Nanobody mutations at a helical face of an Rsd/AlgQ anti-sigma factor

The nanobody covered a helical surface of a gammaproteobacterial Rsd/AlgQ family anti-sigma factor, where aromatic and aliphatic side chains lay among acidic ones. All structures and changes in binding described here were computed, not measured. Numbering is sequential along each chain.

Target: MSTQQVAADRRALSHRQIEKLVEDRTEMLSLYSRLASSRPLKGNPAAPAMLQTFCQLLVDYAADSHFRLYKYIDEKNERRRAVLQIAETIYPKILDSTDVILDFNDKYDCGEHCEITDSLEEDLSKLGVALANRIELEDKLINILINHPKP

Starting nanobody: EVQLVESGGGLVQPGGSLTLSCAASGFSIGFHVAAWYRQAPGKKRELVAGIGVTGRPKYMDSVKGRFTISRDNAKNSVYLQMNSLRAEDTAVYYCATQGGRITVSLNQEDWDLWGQGTLVTVSS

Here is the predicted structure of the unmutated complex.
Amino acid sequence: MSTQQVAADRRALSHRQIEKLVEDRTEMLSLYSRLASSRPLKGNPAAPAMLQTFCQLLVDYAADSHFRLYKYIDEKNERRRAVLQIAETIYPKILDSTDVILDFNDKYDCGEHCEITDSLEEDLSKLGVALANRIELEDKLINILINHPKP
Amino acid sequence: EVQLVESGGGLVQPGGSLTLSCAASGFSIGFHVAAWYRQAPGKKRELVAGIGVTGRPKYMDSVKGRFTISRDNAKNSVYLQMNSLRAEDTAVYYCATQGGRITVSLNQEDWDLWGQGTLVTVSS
Repeated sequence: MSTQQVAADRRALSHRQIEKLVEDRTEMLSLYSRLASSRPLKGNPAAPAMLQTFCQLLVDYAADSHFRLYKYIDEKNERRRAVLQIAETIYPKILDSTDVILDFNDKYDCGEHCEITDSLEEDLSKLGVALANRIELEDKLINILINHPKP
Repeated sequence: EVQLVESGGGLVQPGGSLTLSCAASGFSIGFHVAAWYRQAPGKKRELVAGIGVTGRPKYMDSVKGRFTISRDNAKNSVYLQMNSLRAEDTAVYYCATQGGRITVSLNQEDWDLWGQGTLVTVSS
């Protein structure tokens, strides 16, 4: 296999992984937007099912983005210090957003017996800020992984 | 080489304390969910405590309030502080890690990597 073919194969695989992350992110954000723009949620008979589906998409997105970032950082058991140093700076901040996601999920992933409380709108606003911050950090980390290739 | 190495096991009297350590090498444990399992002679391996990527712990009921799981990503390690030990806690304790998740799984089959184990004996 030529050096150009090997490099193209690696780049094509990386783009497909990023495309899948963006697809998962887009699906989750679409439902977030529907929830955030719905009024009123309390007393809406469709809201519990929509919220349950959103909580599933939310955790799935967080887990999938974690897996994809892990794969790029821990690739082939490489111990590159420069990549690890950057990851050490960004990853704790991504974990902060993961805590917000898990807190939301713990409160609102309750199925057909879910009690939608007055706090939901405020909690969605907090979640939205956390998601925006996470996406910015994910994109920075992905950019570093793409633009700092292995030796 | 990718591995987990447990340490800190030993013989202790009932009511005593031990700290188990699990050191990861060859990978960054900070991206993994981690857990301690134990296996008493003739019994199935069972989850004792787990810790998610954000530090959220999960404990089996019989150890709640007595055991504390923690992680130190800078030292690439996970710990189990065991207090108020009882004879029923006698077992080989195993460290395990799992990638691709952010919270602890109850299914033993979901864990990717296991250590060799460290023996804890609680006896008079």

In the binder's first loop (CDR1), Phe31 lay against target His66, Tyr70 and Tyr91. In CDR2, Val53 and Thr54 met target Leu95, while Arg56 faced a group of aspartates. In CDR3, Ile102 and Thr103 rested on target Leu102.

(1) The first candidate had tyrosine in place of Arg56 and isoleucine in place of Gly100, and in simulations it bound far less favorably than the start. Arg56 had formed salt bridges with target Asp99, Asp103 and Asp106, which neutral tyrosine could not do. Gly100 had grazed target Ala63 and Phe67. No reliable complex emerged, and either mutation could have contributed.

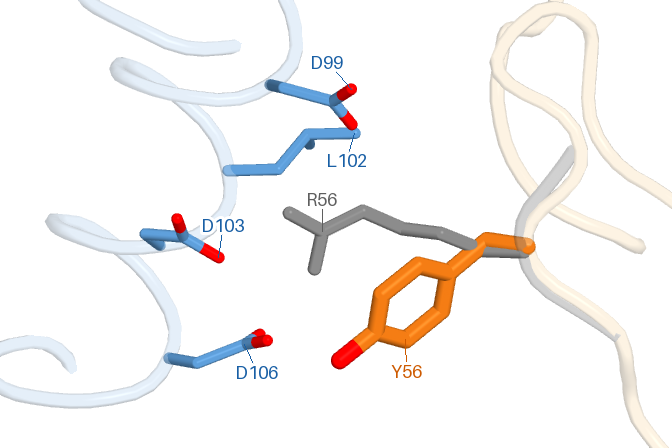
Tyrosine (orange) in place of Arg56 (gray), overlaid on the earlier pose, with target Asp99, Leu102, Asp103 and Asp106 in blue. Throughout, dashed lines are the polar contacts of just the one model drawn; the discussion ignores those that don't recur across predictions.

(2) With lysine in place of Phe27 and tryptophan in place of Ile102, predicted affinity was far lower. Phe27 had only brushed target Asp74, whereas Ile102 had fitted against target Ala63, His66 and Leu102. The large indole may have crowded that site, but the candidate could not be placed with confidence.

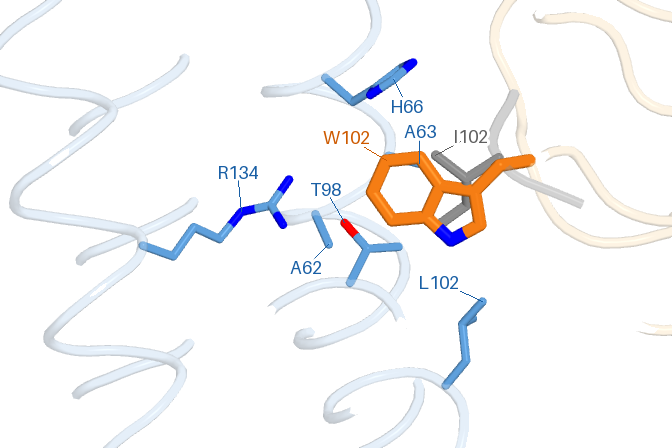
Tryptophan in place of Ile102, with target Ala63, His66 and Leu102.

(3) Arginine in place of Phe27 and histidine in place of Phe31 strengthened the modelled interaction. His31 kept the backbone hydrogen bond to target His66 and the packing against Tyr70 and Tyr91, and added hydrogen bonds to Asp74 and Glu88. A polar ring plausibly suited this acid-edged aromatic patch, although Arg27, which made no lasting contact, may also have helped. Both mutations were kept.

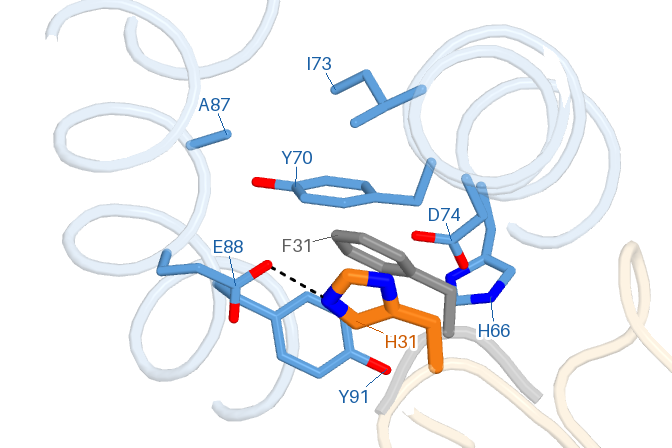
Histidine in place of Phe31, with target Tyr70, Asp74, Glu88 and Tyr91.

(4) With leucine in place of His31 and lysine in place of Arg56, predicted binding deteriorated relative to the best design so far. Leucine preserved the packing but lost the side-chain hydrogen bonds. Lysine paired only with target Asp103, suggesting that its compact amine could not span the aspartates as arginine's broad guanidinium had. The two effects were not separated.

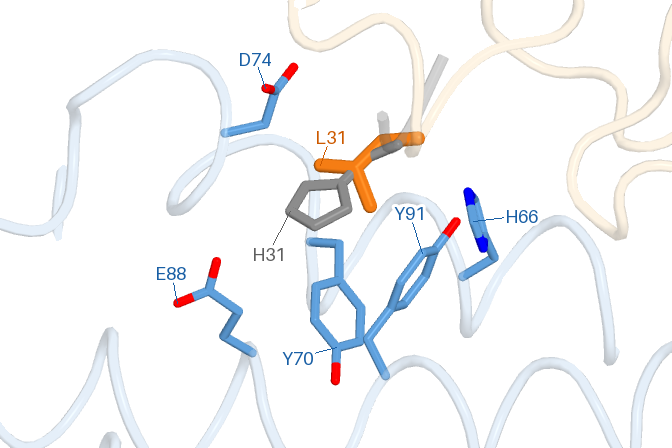
Leucine in place of His31, with target Tyr70, Asp74, Glu88 and Tyr91.

(5) Tyrosine in place of Gly99 brought a large loss in computed engagement of the target. This CDR3 glycine had made only glancing contact with target Lys71. No dependable pose was obtained, perhaps because the ring lacked room or altered the shape of the loop.

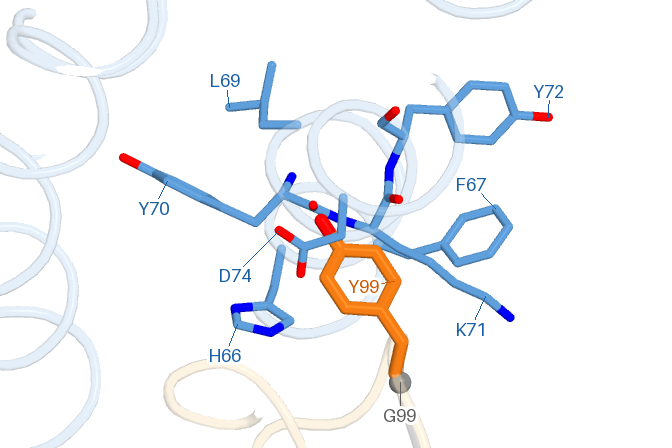
Tyrosine in place of Gly99, overlaid on the earlier pose, with target Phe67, Tyr70 and Lys71.

(6) In simulations, the candidate with glutamate in place of Arg56 and valine in place of Ile102 bound far less favorably. Its position on the target was uncertain. Glutamate would probably be repelled by the target's aspartates, while valine shortened a side chain that had lain against target Ala62, Ala63 and His66.

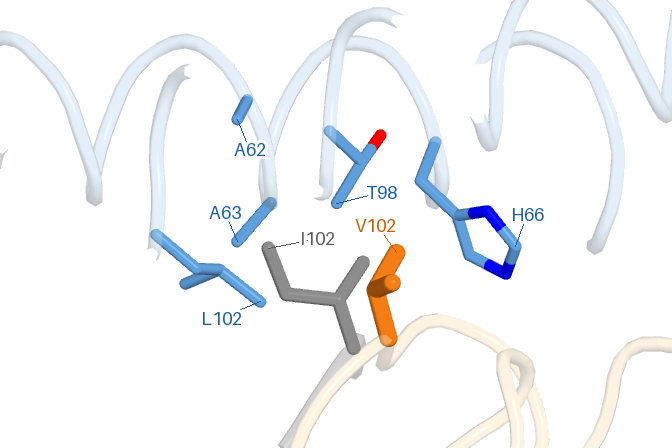
Valine in place of Ile102, overlaid on the earlier pose, with target Ala62, Ala63 and His66.

(7) Glutamate in place of Arg56, now with arginine in place of Gly100, gave far lower predicted affinity. Again there was no trustworthy pose. The shared charge reversal opposite the aspartates was a likely cause, although a long side chain beside target Ala63, His66 and Phe67 could have carried its own cost.

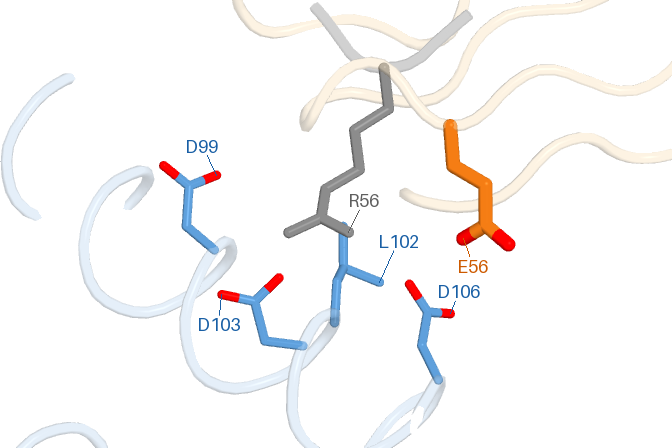
Glutamate in place of Arg56, with target Asp99, Asp103 and Asp106.

(8) Arginine in place of Gly30 and tyrosine in place of His31 undermined the modelled interaction. Arg30 kept the backbone hydrogen bond to target Tyr91, packed against that residue and gained a salt bridge to Glu88. Tyr31 retained histidine's packing without its side-chain hydrogen bonds. These contacts did not reveal which mutation was responsible.

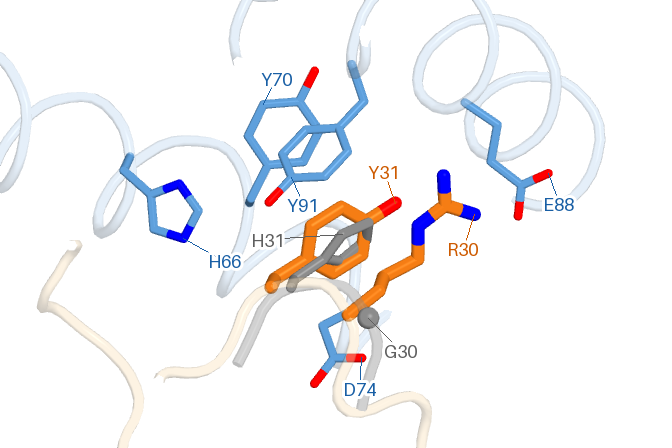
Arginine in place of Gly30 and tyrosine in place of His31, with target Tyr70, Asp74, Glu88 and Tyr91.

(9) With tyrosine in place of His31 alone, predicted binding improved, and the mutation was kept. Histidine's hydrogen bonds to target Asp74 and Glu88 disappeared, but binder Ser28 now bonded to Asp74 through backbone and side chain, and binder Ile102 regained target Leu102. The larger ring may have seated CDR1 better. The comparison also implicated Arg30 in the preceding loss, despite its salt bridge.

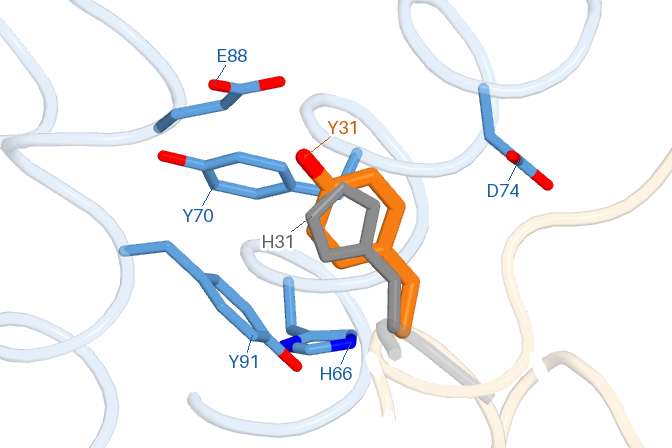
Tyrosine in place of His31, with target His66, Tyr70, Asp74 and Tyr91.

(10) Serine in place of Gln98 and tyrosine in place of Trp111 brought an improvement in computed engagement. Neither original CDR3 residue had held a steady contact. Ser98 merely grazed target Phe67, Tyr111 made no lasting contact, and binder Ile102 lost its packing against target Leu102, so the contacts left the gain unexplained. Both mutations were carried forward.

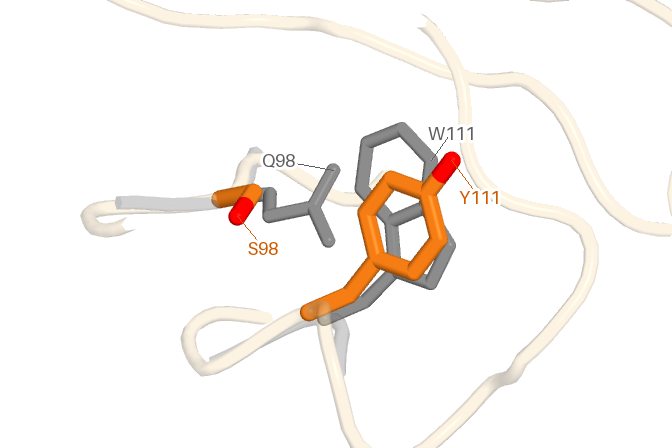
Serine in place of Gln98 and tyrosine in place of Trp111, with no target residue near enough to be drawn.

(11) With phenylalanine in place of Arg27 and isoleucine in place of Gly30, simulated binding was far less favorable than for the best design so far. Position 27 still brushed target Asp74. Ile30 met target Pro92 but lost the backbone hydrogen bond to Tyr91. Binder Ser28 also released Asp74 while His32 settled against target Tyr70, suggesting that CDR1 had shifted.

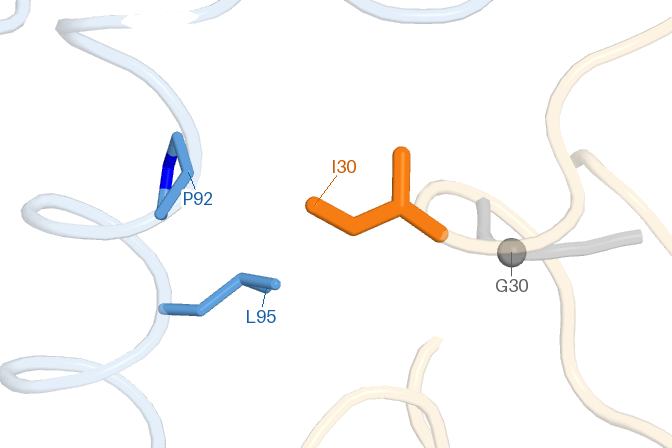
Isoleucine in place of Gly30, with target Pro92 and Leu95.

(12) Isoleucine in place of Gly30, on its own, gave far lower predicted affinity. The backbone bond to target Tyr91 survived, and binder Ser28 lost only its side-chain bond to target Asp74. So small a change in contacts hardly explained the loss, but a branched residue may have strained a turn that favored glycine.

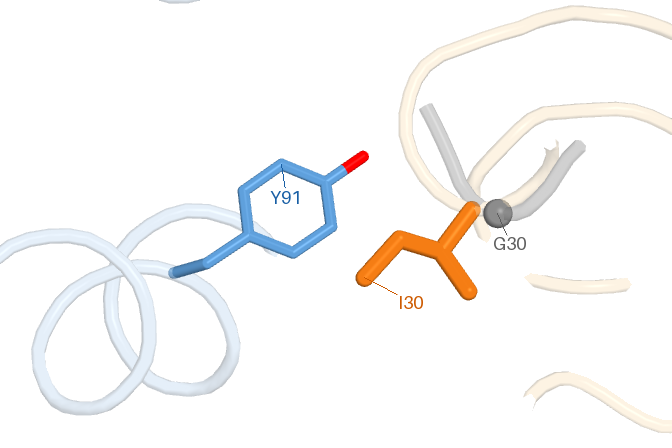
Isoleucine in place of Gly30, with target Tyr91.

(13) Aspartate in place of Arg27 and leucine in place of Gly100 severely undermined the modelled interaction. Leu100 packed against target Phe67, and Asp27 lay at the fringe of target Asp74 and Lys76, but binder Ser28 and Gly30 lost their hydrogen bonds to the target. Repulsion from Asp74, added bulk in CDR3, or both may have displaced CDR1.

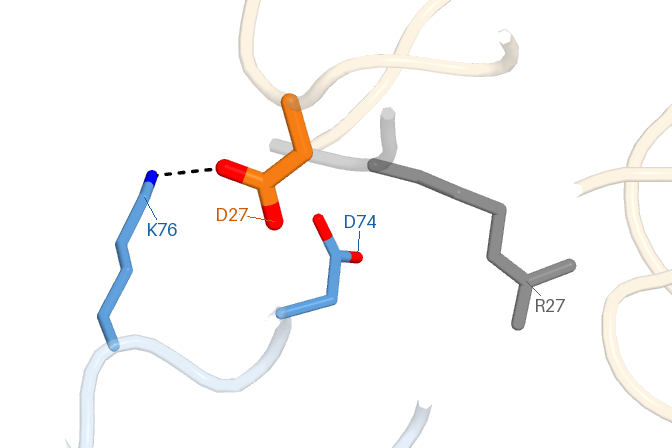
Aspartate in place of Arg27, with target Asp74 and Lys76.

(14) With tryptophan in place of Arg101, predicted binding deteriorated. Either side chain at this CDR3 position only skimmed target Phe67, so the contacts offered no explanation. Losing a positive charge near an acidic surface was one possibility.

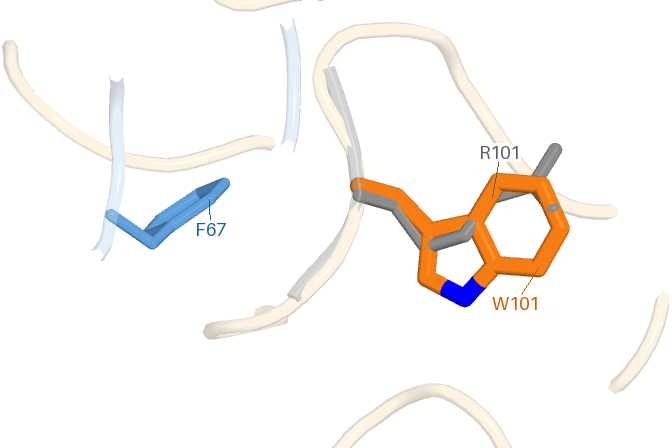
Tryptophan in place of Arg101, with target Phe67.

(15) Glycine in place of Arg56 caused a large loss in computed engagement, and no reliable complex was obtained. The mutation removed the side chain that had bridged the target's aspartates and lain across Leu102. As the only change, it showed how heavily the prediction depended on this arginine.

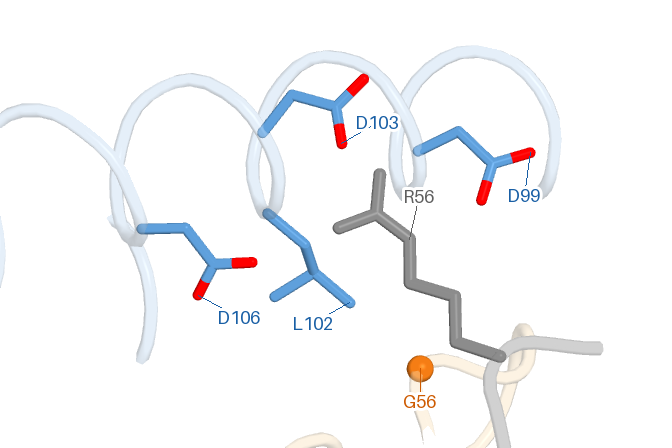
Glycine in place of Arg56, with target Asp99, Leu102, Asp103 and Asp106.

(16) In simulations, the candidate with tyrosine in place of both Val53 and Arg101 bound far less favorably, and its pose was unresolved. Val53 had nestled against target His66 and Leu95, where a ring may not have fitted. Arg101 had scarcely reached target Phe67, but replacing it had already been unfavorable and could have contributed again.

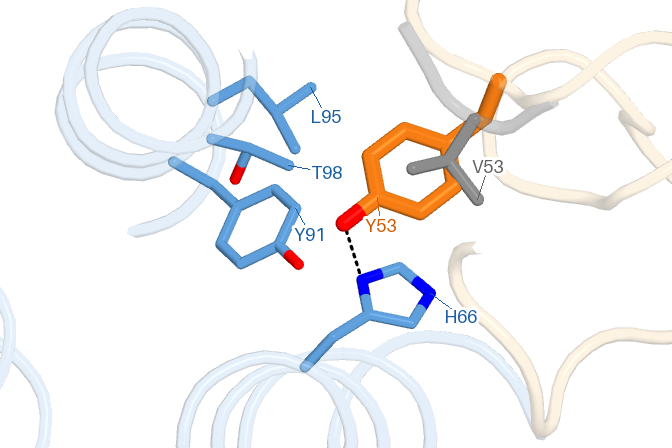
Tyrosine in place of Val53, with target His66, Tyr91, Leu95 and Thr98.

Candidate 10 was the best overall. It combined Arg27, Tyr31, Ser98 and Tyr111, had a confidently modelled interface, and was predicted to bind far better than the start.

Final nanobody: EVQLVESGGGLVQPGGSLTLSCAASGRSIGYHVAAWYRQAPGKKRELVAGIGVTGRPKYMDSVKGRFTISRDNAKNSVYLQMNSLRAEDTAVYYCATSGGRITVSLNQEDYDLWGQGTLVTVSS

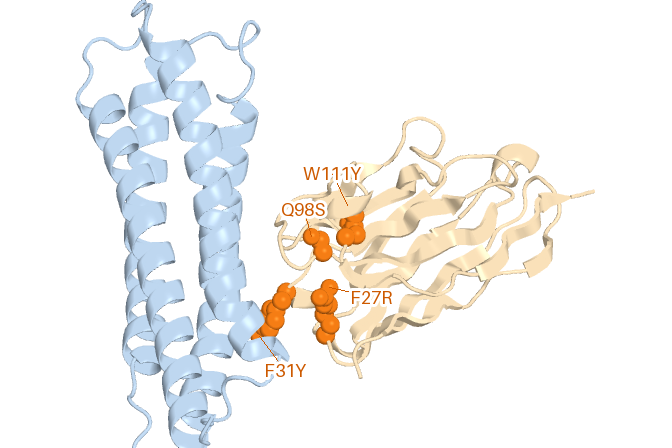
The final complex, with the target in pale blue, the binder in pale orange and the side chains that differ from the start as orange spheres.

The predictions favored a binder with arginine at position 56, spanning target Asp99, Asp103 and Asp106, and a polar aromatic ring at 31, preferably tyrosine, against target Tyr70, Asp74 and Tyr91. Binder Ser28 and Gly30 supported CDR1 through hydrogen bonds to target Asp74 and Tyr91. The modest side chains of binder Val53, Thr54, Ile102 and Thr103 covered the patch around target Ala63, His66, Leu95 and Leu102, although none was varied alone. Arg27, Ser98, Arg101 and Tyr111 belonged to the favored design despite making little direct contact. The predictions disfavored replacing Arg56 and adding bulk at Gly30 or Gly99. Larger residues at binder positions 53, 100 and 102 also fared poorly, though they were tried only alongside other mutations.